# Designing a minibinder for a Thalassospira ATPase

The target is an ATPase from Thalassospira.

Target sequence: MQTPITSNLVVLTGGPGTGKTTLINHLDDRGFDTSPEVARAIIEEQIERGGTALPWDDNDAYAGLMYRRSIRAWQEGIQNHPRTVFCDRGLPDTLAHRRLSGLPENPDLMRAIKTYRYHRVAFVLPPWSEIYKTDAARTQSFSEAVRTYVVLCRTYHECGYELVEIRKGPVEQRAAQILARLKL

Starting binder sequence: MVFIIKPVDASEEEEKAGLEFLKKYDIGEKIVMSDEELDEFFSKISEILGGAEVKVIPNGPDDPEVLFIYNLKNGKIEILLYKKENAIKVKVYE

Predicted starting complex, target first:
Amino acid sequence: MQTPITSNLVVLTGGPGTGKTTLINHLDDRGFDTSPEVARAIIEEQIERGGTALPWDDNDAYAGLMYRRSIRAWQEGIQNHPRTVFCDRGLPDTLAHRRLSGLPENPDLMRAIKTYRYHRVAFVLPPWSEIYKTDAARTQSFSEAVRTYVVLCRTYHECGYELVEIRKGPVEQRAAQILARLKL
Amino acid sequence: MVFIIKPVDASEEEEKAGLEFLKKYDIGEKIVMSDEELDEFFSKISEILGGAEVKVIPNGPDDPEVLFIYNLKNGKIEILLYKKENAIKVKVYE
């Protein structure tokens, strides 16, 4: 076996409005450990304090906060070993964000991605979802949603993860797919 | 560049359902759709067959931007997405 130790941290990723939060909350309600995404907390804090580390302002500073808080979340989650922790995004999501934004590569982020490893299988939610159409704060077209999906998948693959796409459906069926693939 | 996404294996019944769904479309023809129609199309085929292999095809005149490949037991389905035109082309190989 070329990967002798499997991390307990399982990443769920996907573009905005793909139903990822609903799925994470469902797993939490079923008694699984979960780790929330860092993006919302960063945005709320920056707006509250009048800071500029936001995707629509100083995006590089925002990506820096994503990176550092993702490492902290990883460090906390690994302490649950061997219990599985379902992570709402992971470190490669910061790399995908930088790529989508045209930001240059960050060597510290690349080192962190190699250092702080998640479970070898990551799960991706497809962009084919009516949910993204009801998000009034987002005006992303279908073409943009597909672009985000492709960049996320490419990024995770390049970081050495096996990707499994979750079939669209009721949240219970989506969770069942993940649990069956993980034999949980 | 080719991404490897590992779909949940489709059953023979699911493969038949996917092919039946695709009969609604002119196989081999470029079909322009609204954003809503594209979303519904991909939502339904993904629900039936699961995830696809995905390729980003480098440009050329009329080149598709994204190719989705569903591998079947005895063939494959290719769906080309022309993002700029909001159009698809479906190819079925048996």

Every structure and every change in binding described here is computed rather than measured.

## 1. Binder position 52

Suppose the binder has serine in place of Ala52. Would it become a poorer binder? No, it is predicted to be a better one.

This loop alanine grazes the target's Glu165, whereas serine makes no steady contact. The binder's Ser43 also loosens against target Trp128 and Lys168. A small polar side chain may suit the loop, but the contacts do not explain the gain. The Ser52 design becomes the current lead.

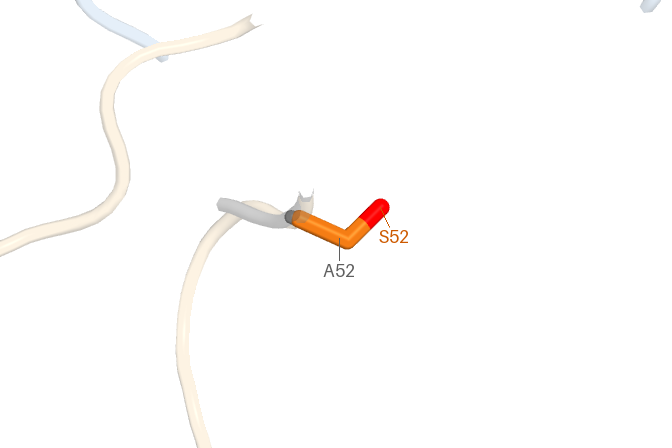
Serine (orange) in place of Ala52 (gray), with no target residue, blue in close-ups, near enough to be drawn. Each close-up shows one of several predicted models, with close polar atoms joined by dashes; a bond that most other predictions lack is treated as absent in the text.

## 2. Binder positions 1, 42 and 43

Do tyrosine in place of Met1, tryptophan in place of Phe42 and glutamine in place of Ser43 weaken binding? Yes, predicted binding falls sharply.

In the lead, Met1 has no steady contact. On the binder's second helix, Phe42 rests against target Trp128 and Phe142, while Ser43 brushes target Trp128 and Lys168. The variant cannot be placed confidently on the target. Tryptophan may be too large for that aromatic patch, though no single mutation can be blamed. None is kept.

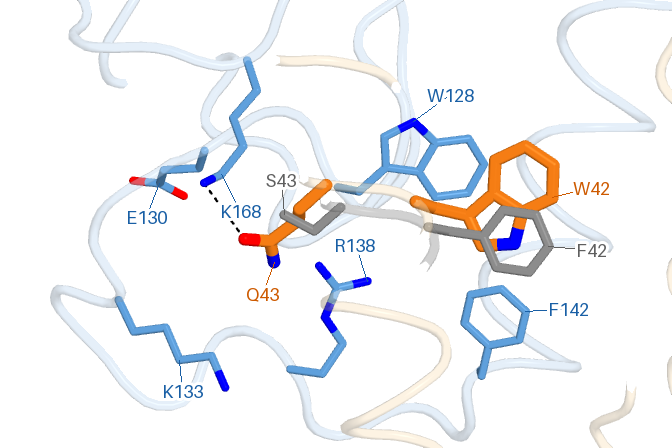
Glutamine in place of Ser43 and tryptophan in place of Phe42, with target residues including Trp128, Phe142 and Lys168.

## 3. Binder position 49

Would the design with histidine in place of Leu49 be a stronger or a weaker candidate? Much weaker, according to the prediction.

Leu49, on the second helix, only skims the target's Arg167, yet with histidine no reliable bound arrangement emerges. Leucine's nonpolar side chain and preference for helices may support the binder's own structure. Leucine stays.

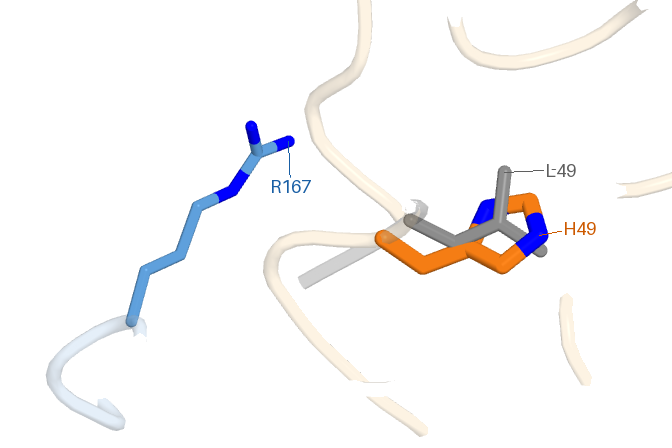
Histidine in place of Leu49, overlaid on the earlier pose beside target Arg167.

## 4. Binder position 50

With aspartate in place of Gly50, how does the binder compare with the current lead? It is predicted to bind far worse.

This loop glycine lightly touches target Glu165 and Arg167, and the variant has no dependable docking position. Glycine allows backbone turns that other residues resist, so aspartate may strain the loop, or its charge may repel Glu165. The lead is unchanged.

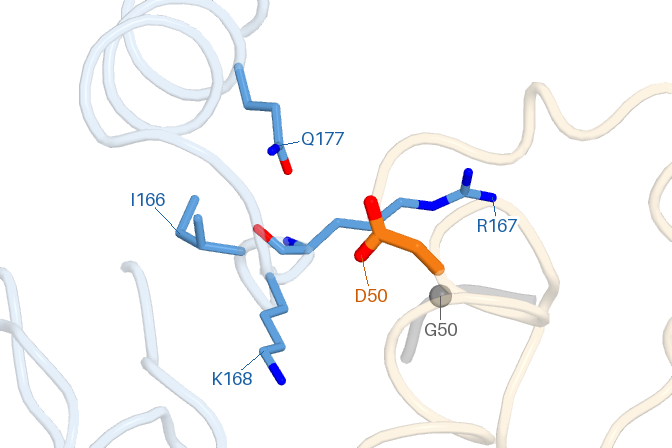
Aspartate in place of Gly50, overlaid on the earlier pose with target Ile166, Arg167, Lys168 and Gln177.

## 5. Binder position 2

With glutamate in place of Val2, does the binder hold the target more or less avidly? Apparently neither, as predicted binding looks unchanged.

At this first-strand position, neither valine nor glutamate makes a lasting target contact, which may be why the added charge is tolerated. The lead retains valine.

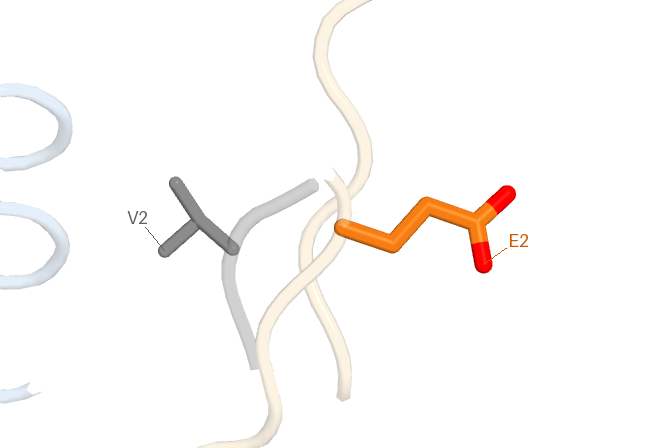
Glutamate in place of Val2, with the old binder overlaid on the new pose and no target residue close enough to draw.

## 6. Binder position 49

Is the design with tryptophan in place of Leu49 predicted to be the better binder? No, it is predicted to be far worse.

Leucine's glancing contact with target Arg167 again gives way to an uncertain complex. Both polar histidine and largely nonpolar tryptophan fare badly, suggesting that leucine's shape matters and that hydrophobicity alone is not enough. Leu49 remains.

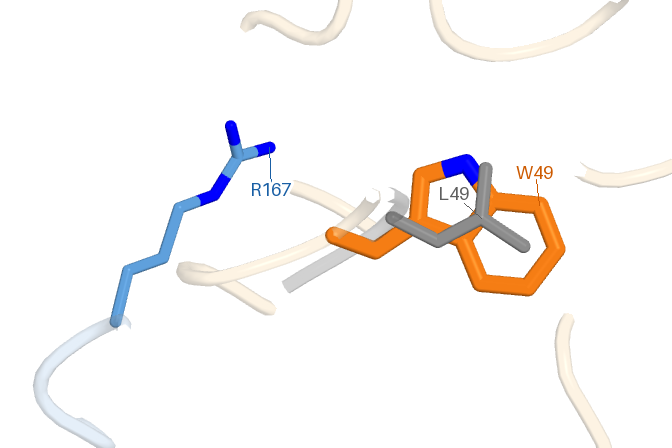
Tryptophan in place of Leu49, superimposed on the earlier pose near target Arg167.

## 7. Binder position 4

Suppose phenylalanine stands in place of Ile4. Would this make a poorer binder? Yes, a much poorer one is expected.

Ile4, in the first strand, grazes target Leu163, while phenylalanine grazes target His157 instead. Such faint contacts do not account for so large a loss, although the ring may fit poorly within the binder. The mutation is dropped.

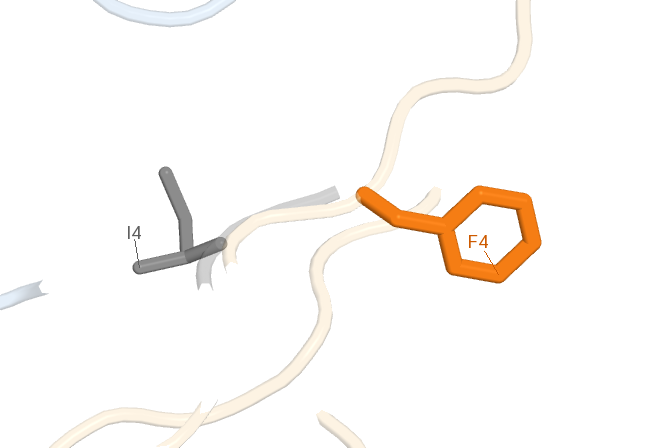
Phenylalanine in place of Ile4, with the old binder overlaid on the new pose and no target residue within drawing range.

## 8. Binder positions 6, 64 and 83

Do leucine in place of Lys6, aspartate in place of Pro64 and leucine in place of Lys83 weaken binding? No, together they strengthen predicted binding.

In the first strand, Lys6 has no steady contact, but Leu6 nestles against target Leu163. Loop residue 83 goes from brushing target Ser143 and Val146 to packing against them. Loop residue 64 has no steady partner in either form. The binder also shifts, bringing its Ile4 onto target Val150 and Arg154, and its Pro7 onto target Leu163.

Leucines plausibly cover these nonpolar spots better than charged lysines, but the credit belongs to the combination. All three mutations enter the current lead.

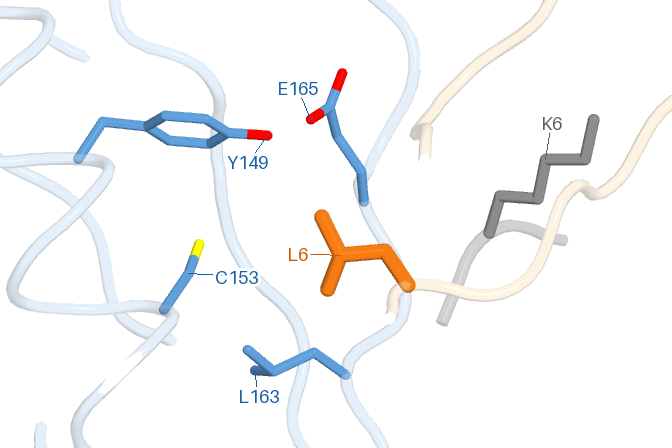
Leucine in place of Lys6, with the old binder overlaid on the new pose near target Tyr149, Cys153, Leu163 and Glu165.

## 9. Binder positions 39, 43 and 83

Would arginine in place of Asp39, aspartate in place of Ser43 and proline in place of Leu83 make a stronger or a weaker candidate? A far weaker one, as modelled.

On the second helix, Asp39 lies against target Trp128 and Ser129 and hydrogen-bonds to the latter's backbone. Arginine loses that bond and lies against target Trp128, Tyr132 and Phe142. Asp43 turns a light touch on target Lys168 into a salt bridge. Pro83 gains a backbone hydrogen bond to target Ser143 but gives up Val146.

The binder shifts, and its Val2 and Ile4 lose packing on target Val150, Cys153 and Arg154. The new polar contacts apparently cannot repay these losses, and the lead stands.

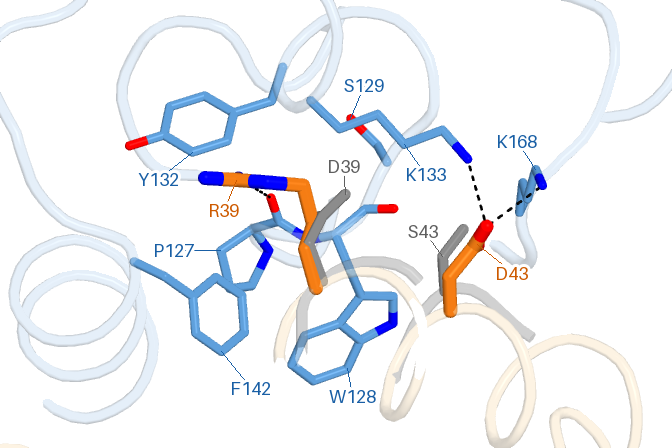
Arginine in place of Asp39 and aspartate in place of Ser43, with target residues including Trp128, Ser129, Tyr132, Phe142 and Lys168.

## 10. Binder positions 38, 42 and 47

With valine in place of Leu38, tyrosine in place of Phe42 and aspartate in place of Glu47, how does the binder compare with the current lead? Its computed binding is much worse.

All three sit on the second helix. Val38 still meets target Phe142, and Tyr42 still meets target Trp128 and Phe142. Asp47 forms a salt bridge with target Lys168, which Glu47 only skims, and binder Ser43 gains a hydrogen bond to the same lysine.

However, the pose moves, parting binder Ile4 from target Val150 and Arg154, and binder Leu6 from target Leu163. That lost packing may outweigh the gains. None of the three is kept.

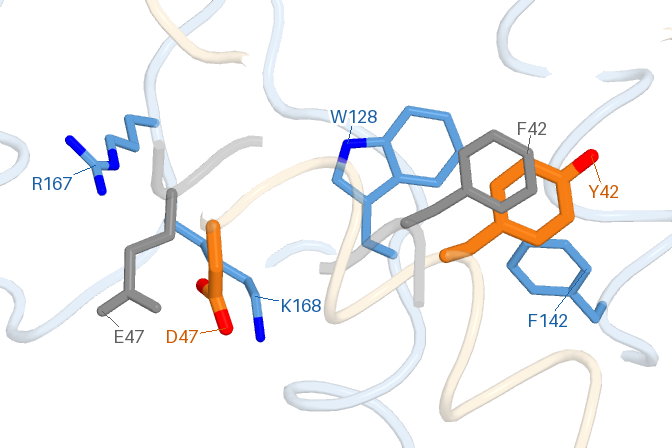
Tyrosine in place of Phe42 and aspartate in place of Glu47, with target Trp128, Phe142, Arg167 and Lys168.

## 11. Binder position 14

With arginine in place of Glu14, is the target bound more or less avidly? Neither, it seems, since predicted binding is about the same.

Glu14, on the first helix, forms a salt bridge with target Arg167. Arginine rests against that residue despite their like charges. As the binder shifts, its Phe3 picks up target Val150, Cys153 and Arg154, while its Val2 and Ile4 lose contacts there. This exchange may compensate, or the bridge may contribute little. The lead keeps Glu14.

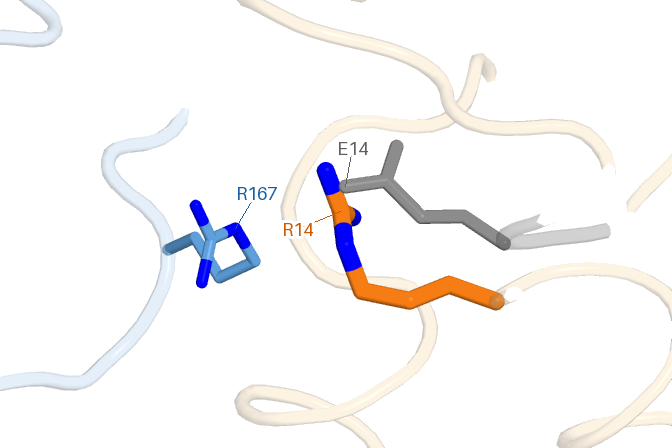
Arginine in place of Glu14, beside target Arg167.

## 12. Binder position 68

Is the design with valine in place of Phe68 predicted to be the better binder? Yes, it is.

Phe68, in the third strand, leans on target Trp128, whereas valine has no steady target contact. Elsewhere, binder Val2 moves from target Arg154 to Val150, and binder Ile4 from target Val150 and Cys153 to Tyr149. The backbone of binder Gly50 gains a hydrogen bond to target Arg167. Valine suits strands, and its smaller size may let the rest of the interface settle. This design becomes the current lead.

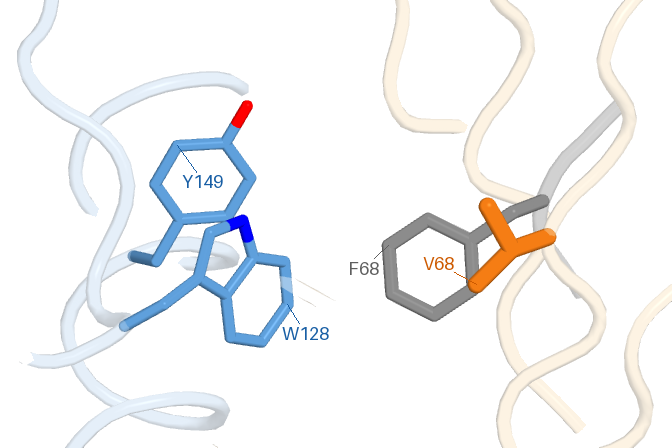
Valine in place of Phe68, with target Trp128 and Tyr149.

## 13. Binder position 2

Suppose alanine is present in place of Val2. Would the binder be poorer? Yes, it is predicted to be poorer.

Val2 now sits against target Val150, which the shorter alanine scarcely reaches. Binder Glu47 gains a salt bridge with target Lys168, but other binder-to-target links disappear: Asp39 to Arg138, Gly50 to Arg167 and Val56 to Val150. Glutamate is tolerated in design 5, where position 2 has no steady contact, so valine may matter only once it engages the target. Valine stays.

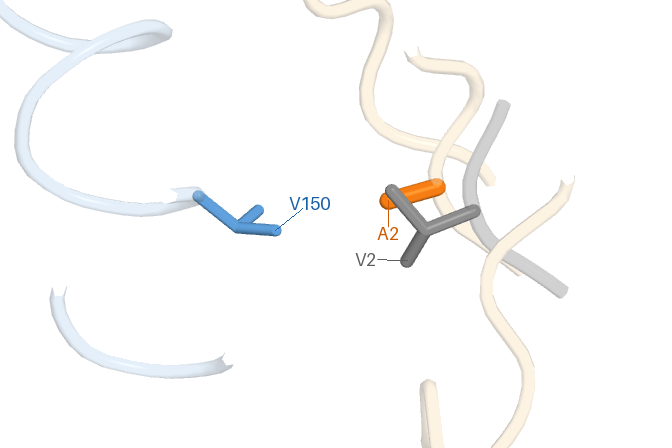
Alanine in place of Val2, beside target Val150.

## 14. Binder positions 47, 50 and 52

Do phenylalanine in place of Glu47, aspartate in place of Gly50 and lysine in place of Ser52 weaken binding? Yes, the predicted loss is large.

Phe47 preserves the packing against target Lys168. In the following loop, however, position 50 loses its backbone hydrogen bond to target Arg167, and positions 51 and 52 lose their backbone pairing with target Glu165. The binder shifts, its Val2 leaves target Val150, and its Ser46 no longer bonds to the backbone of target Lys168. Asp50 is a likely contributor, given its effect alone in design 4. The lead is retained.

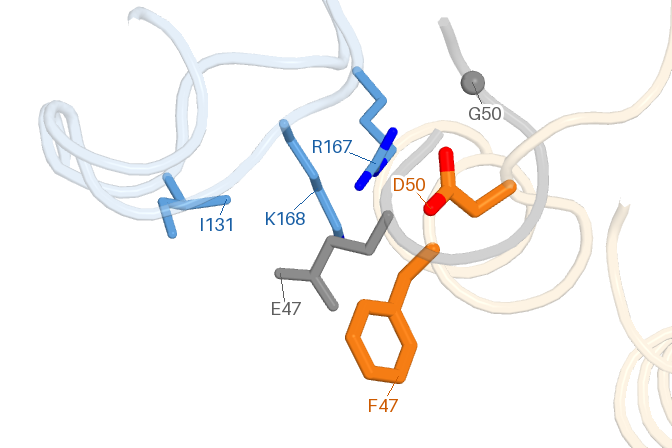
Phenylalanine in place of Glu47 and aspartate in place of Gly50, with target Ile131, Arg167 and Lys168.

## 15. Binder positions 48, 51 and 83

Would glutamate in place of Ile48, aspartate in place of Gly51 and proline in place of Leu83 give a stronger or a weaker candidate? Much weaker, the prediction suggests.

In the lead, helical Ile48 grazes target Arg167, Gly51 pairs with the backbone of target Glu165, and Leu83 covers target Ser143, Val146 and Arg147. The variant finds no convincing placement. Aspartate may distort the glycine loop and proline may sacrifice packing, but their effects cannot be separated from that of Glu48. All three are discarded.

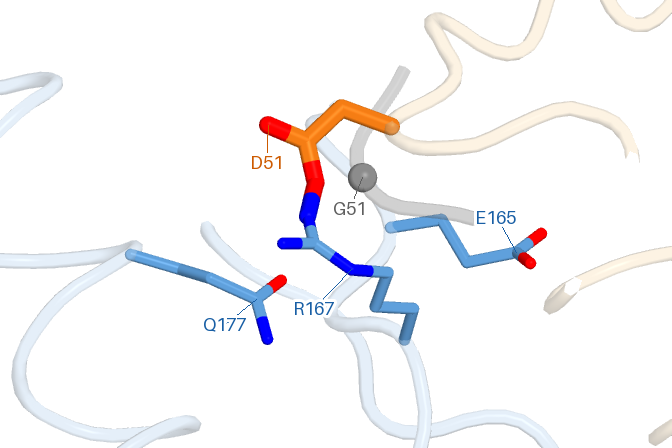
Aspartate in place of Gly51, with target Glu165, Arg167 and Gln177.

## 16. Binder position 70

With phenylalanine in place of Tyr70, how does the binder compare with the current lead? It is expected to bind far worse.

Neither residue steadily contacts the target from this third-strand site. Although binder Asp39 gains contact with target Trp128, binder Gly51 loses its pairing with target Glu165, and binder Val56 leaves target Val150. Only a hydroxyl group is removed, so that group may help hold the binder in shape. Tyrosine stays.

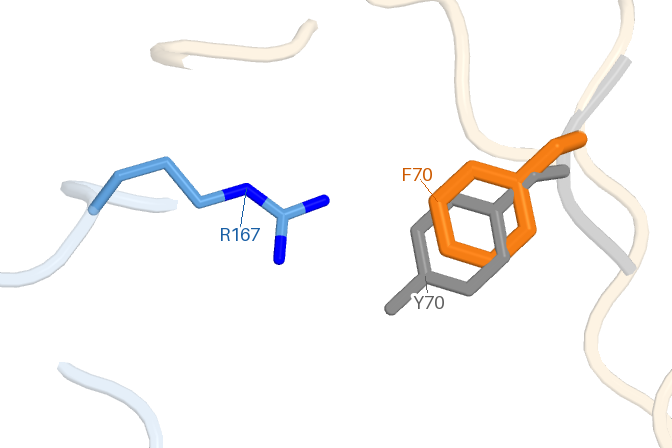
Phenylalanine in place of Tyr70, with target Arg167.

## 17. Binder position 58

With tryptophan in place of Pro58, does the binder hold the target more or less avidly? Far less avidly, by prediction.

Pro58, in the second strand, rests on target Arg154. Tryptophan keeps that contact and also reaches target Val150, as does binder Val66. Yet binder Asp39 loses its salt bridge to target Arg138, and binder Gly50 and Gly51 lose their backbone bonds to target Arg167 and Glu165. The bulky ring may add local contact while unsettling the wider interface. Proline is kept.

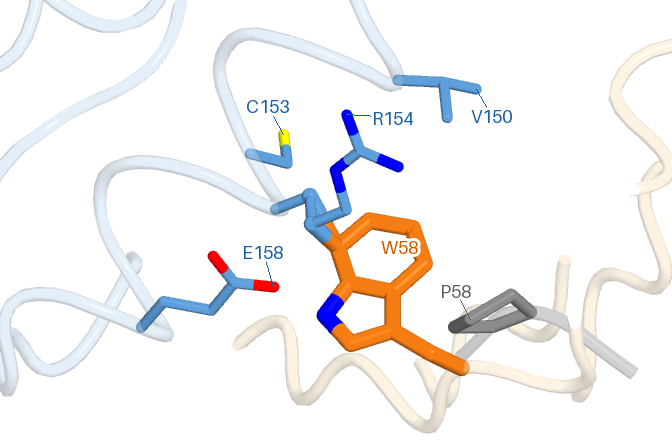
Tryptophan in place of Pro58, with target Val150, Cys153, Arg154 and Glu158.

## What this target wants

Design 12 is the best overall, with a confidently modelled interface and far better predicted binding than the starting binder. It carries leucine in place of Lys6, serine in place of Ala52, aspartate in place of Pro64, valine in place of Phe68 and leucine in place of Lys83.

Final binder sequence: MVFIILPVDASEEEEKAGLEFLKKYDIGEKIVMSDEELDEFFSKISEILGGSEVKVIPNGPDDDEVLVIYNLKNGKIEILLYLKENAIKVKVYE

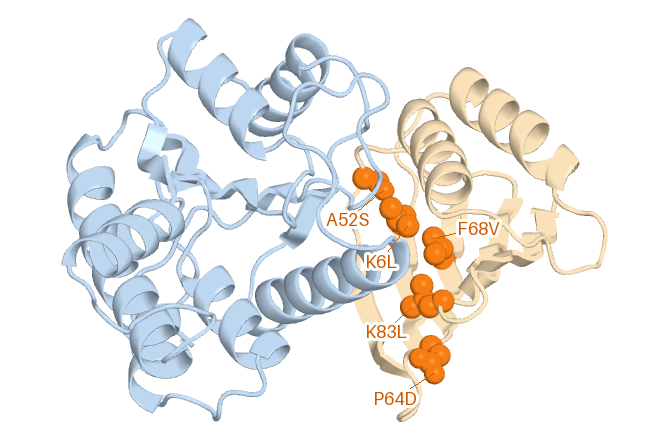
The final complex, with the target pale blue, the binder pale orange and side chains that differ from the start as orange spheres.

The predictions favor moderately sized nonpolar side chains along the target helix from Ser143 to Arg154, supplied by binder Val2, Ile4, Val56, Pro58, Leu81 and Leu83. Binder Leu38 and Phe42 cover the target's aromatic patch at Trp128 and Phe142, while binder position 68 does better with valine than with phenylalanine.

They also favor a loop that offers its backbone. Small binder residues Gly50, Gly51 and Ser52, together with Val54, hydrogen-bond along target Arg167, Glu165 and Leu163. Acidic binder residues meet target arginines: Asp39 pairs with Arg138, Asp63 and Asp64 with Arg147, and Glu14 with Arg167, though that last bridge appears replaceable.

The predictions disfavor aspartate at binder position 50, alanine at 2, the aromatic replacements tried at 4, 49 and 58, and removal of the Tyr70 hydroxyl. They favor preserving the loop's hydrogen bonds and the broad nonpolar fit over adding a local contact at their expense.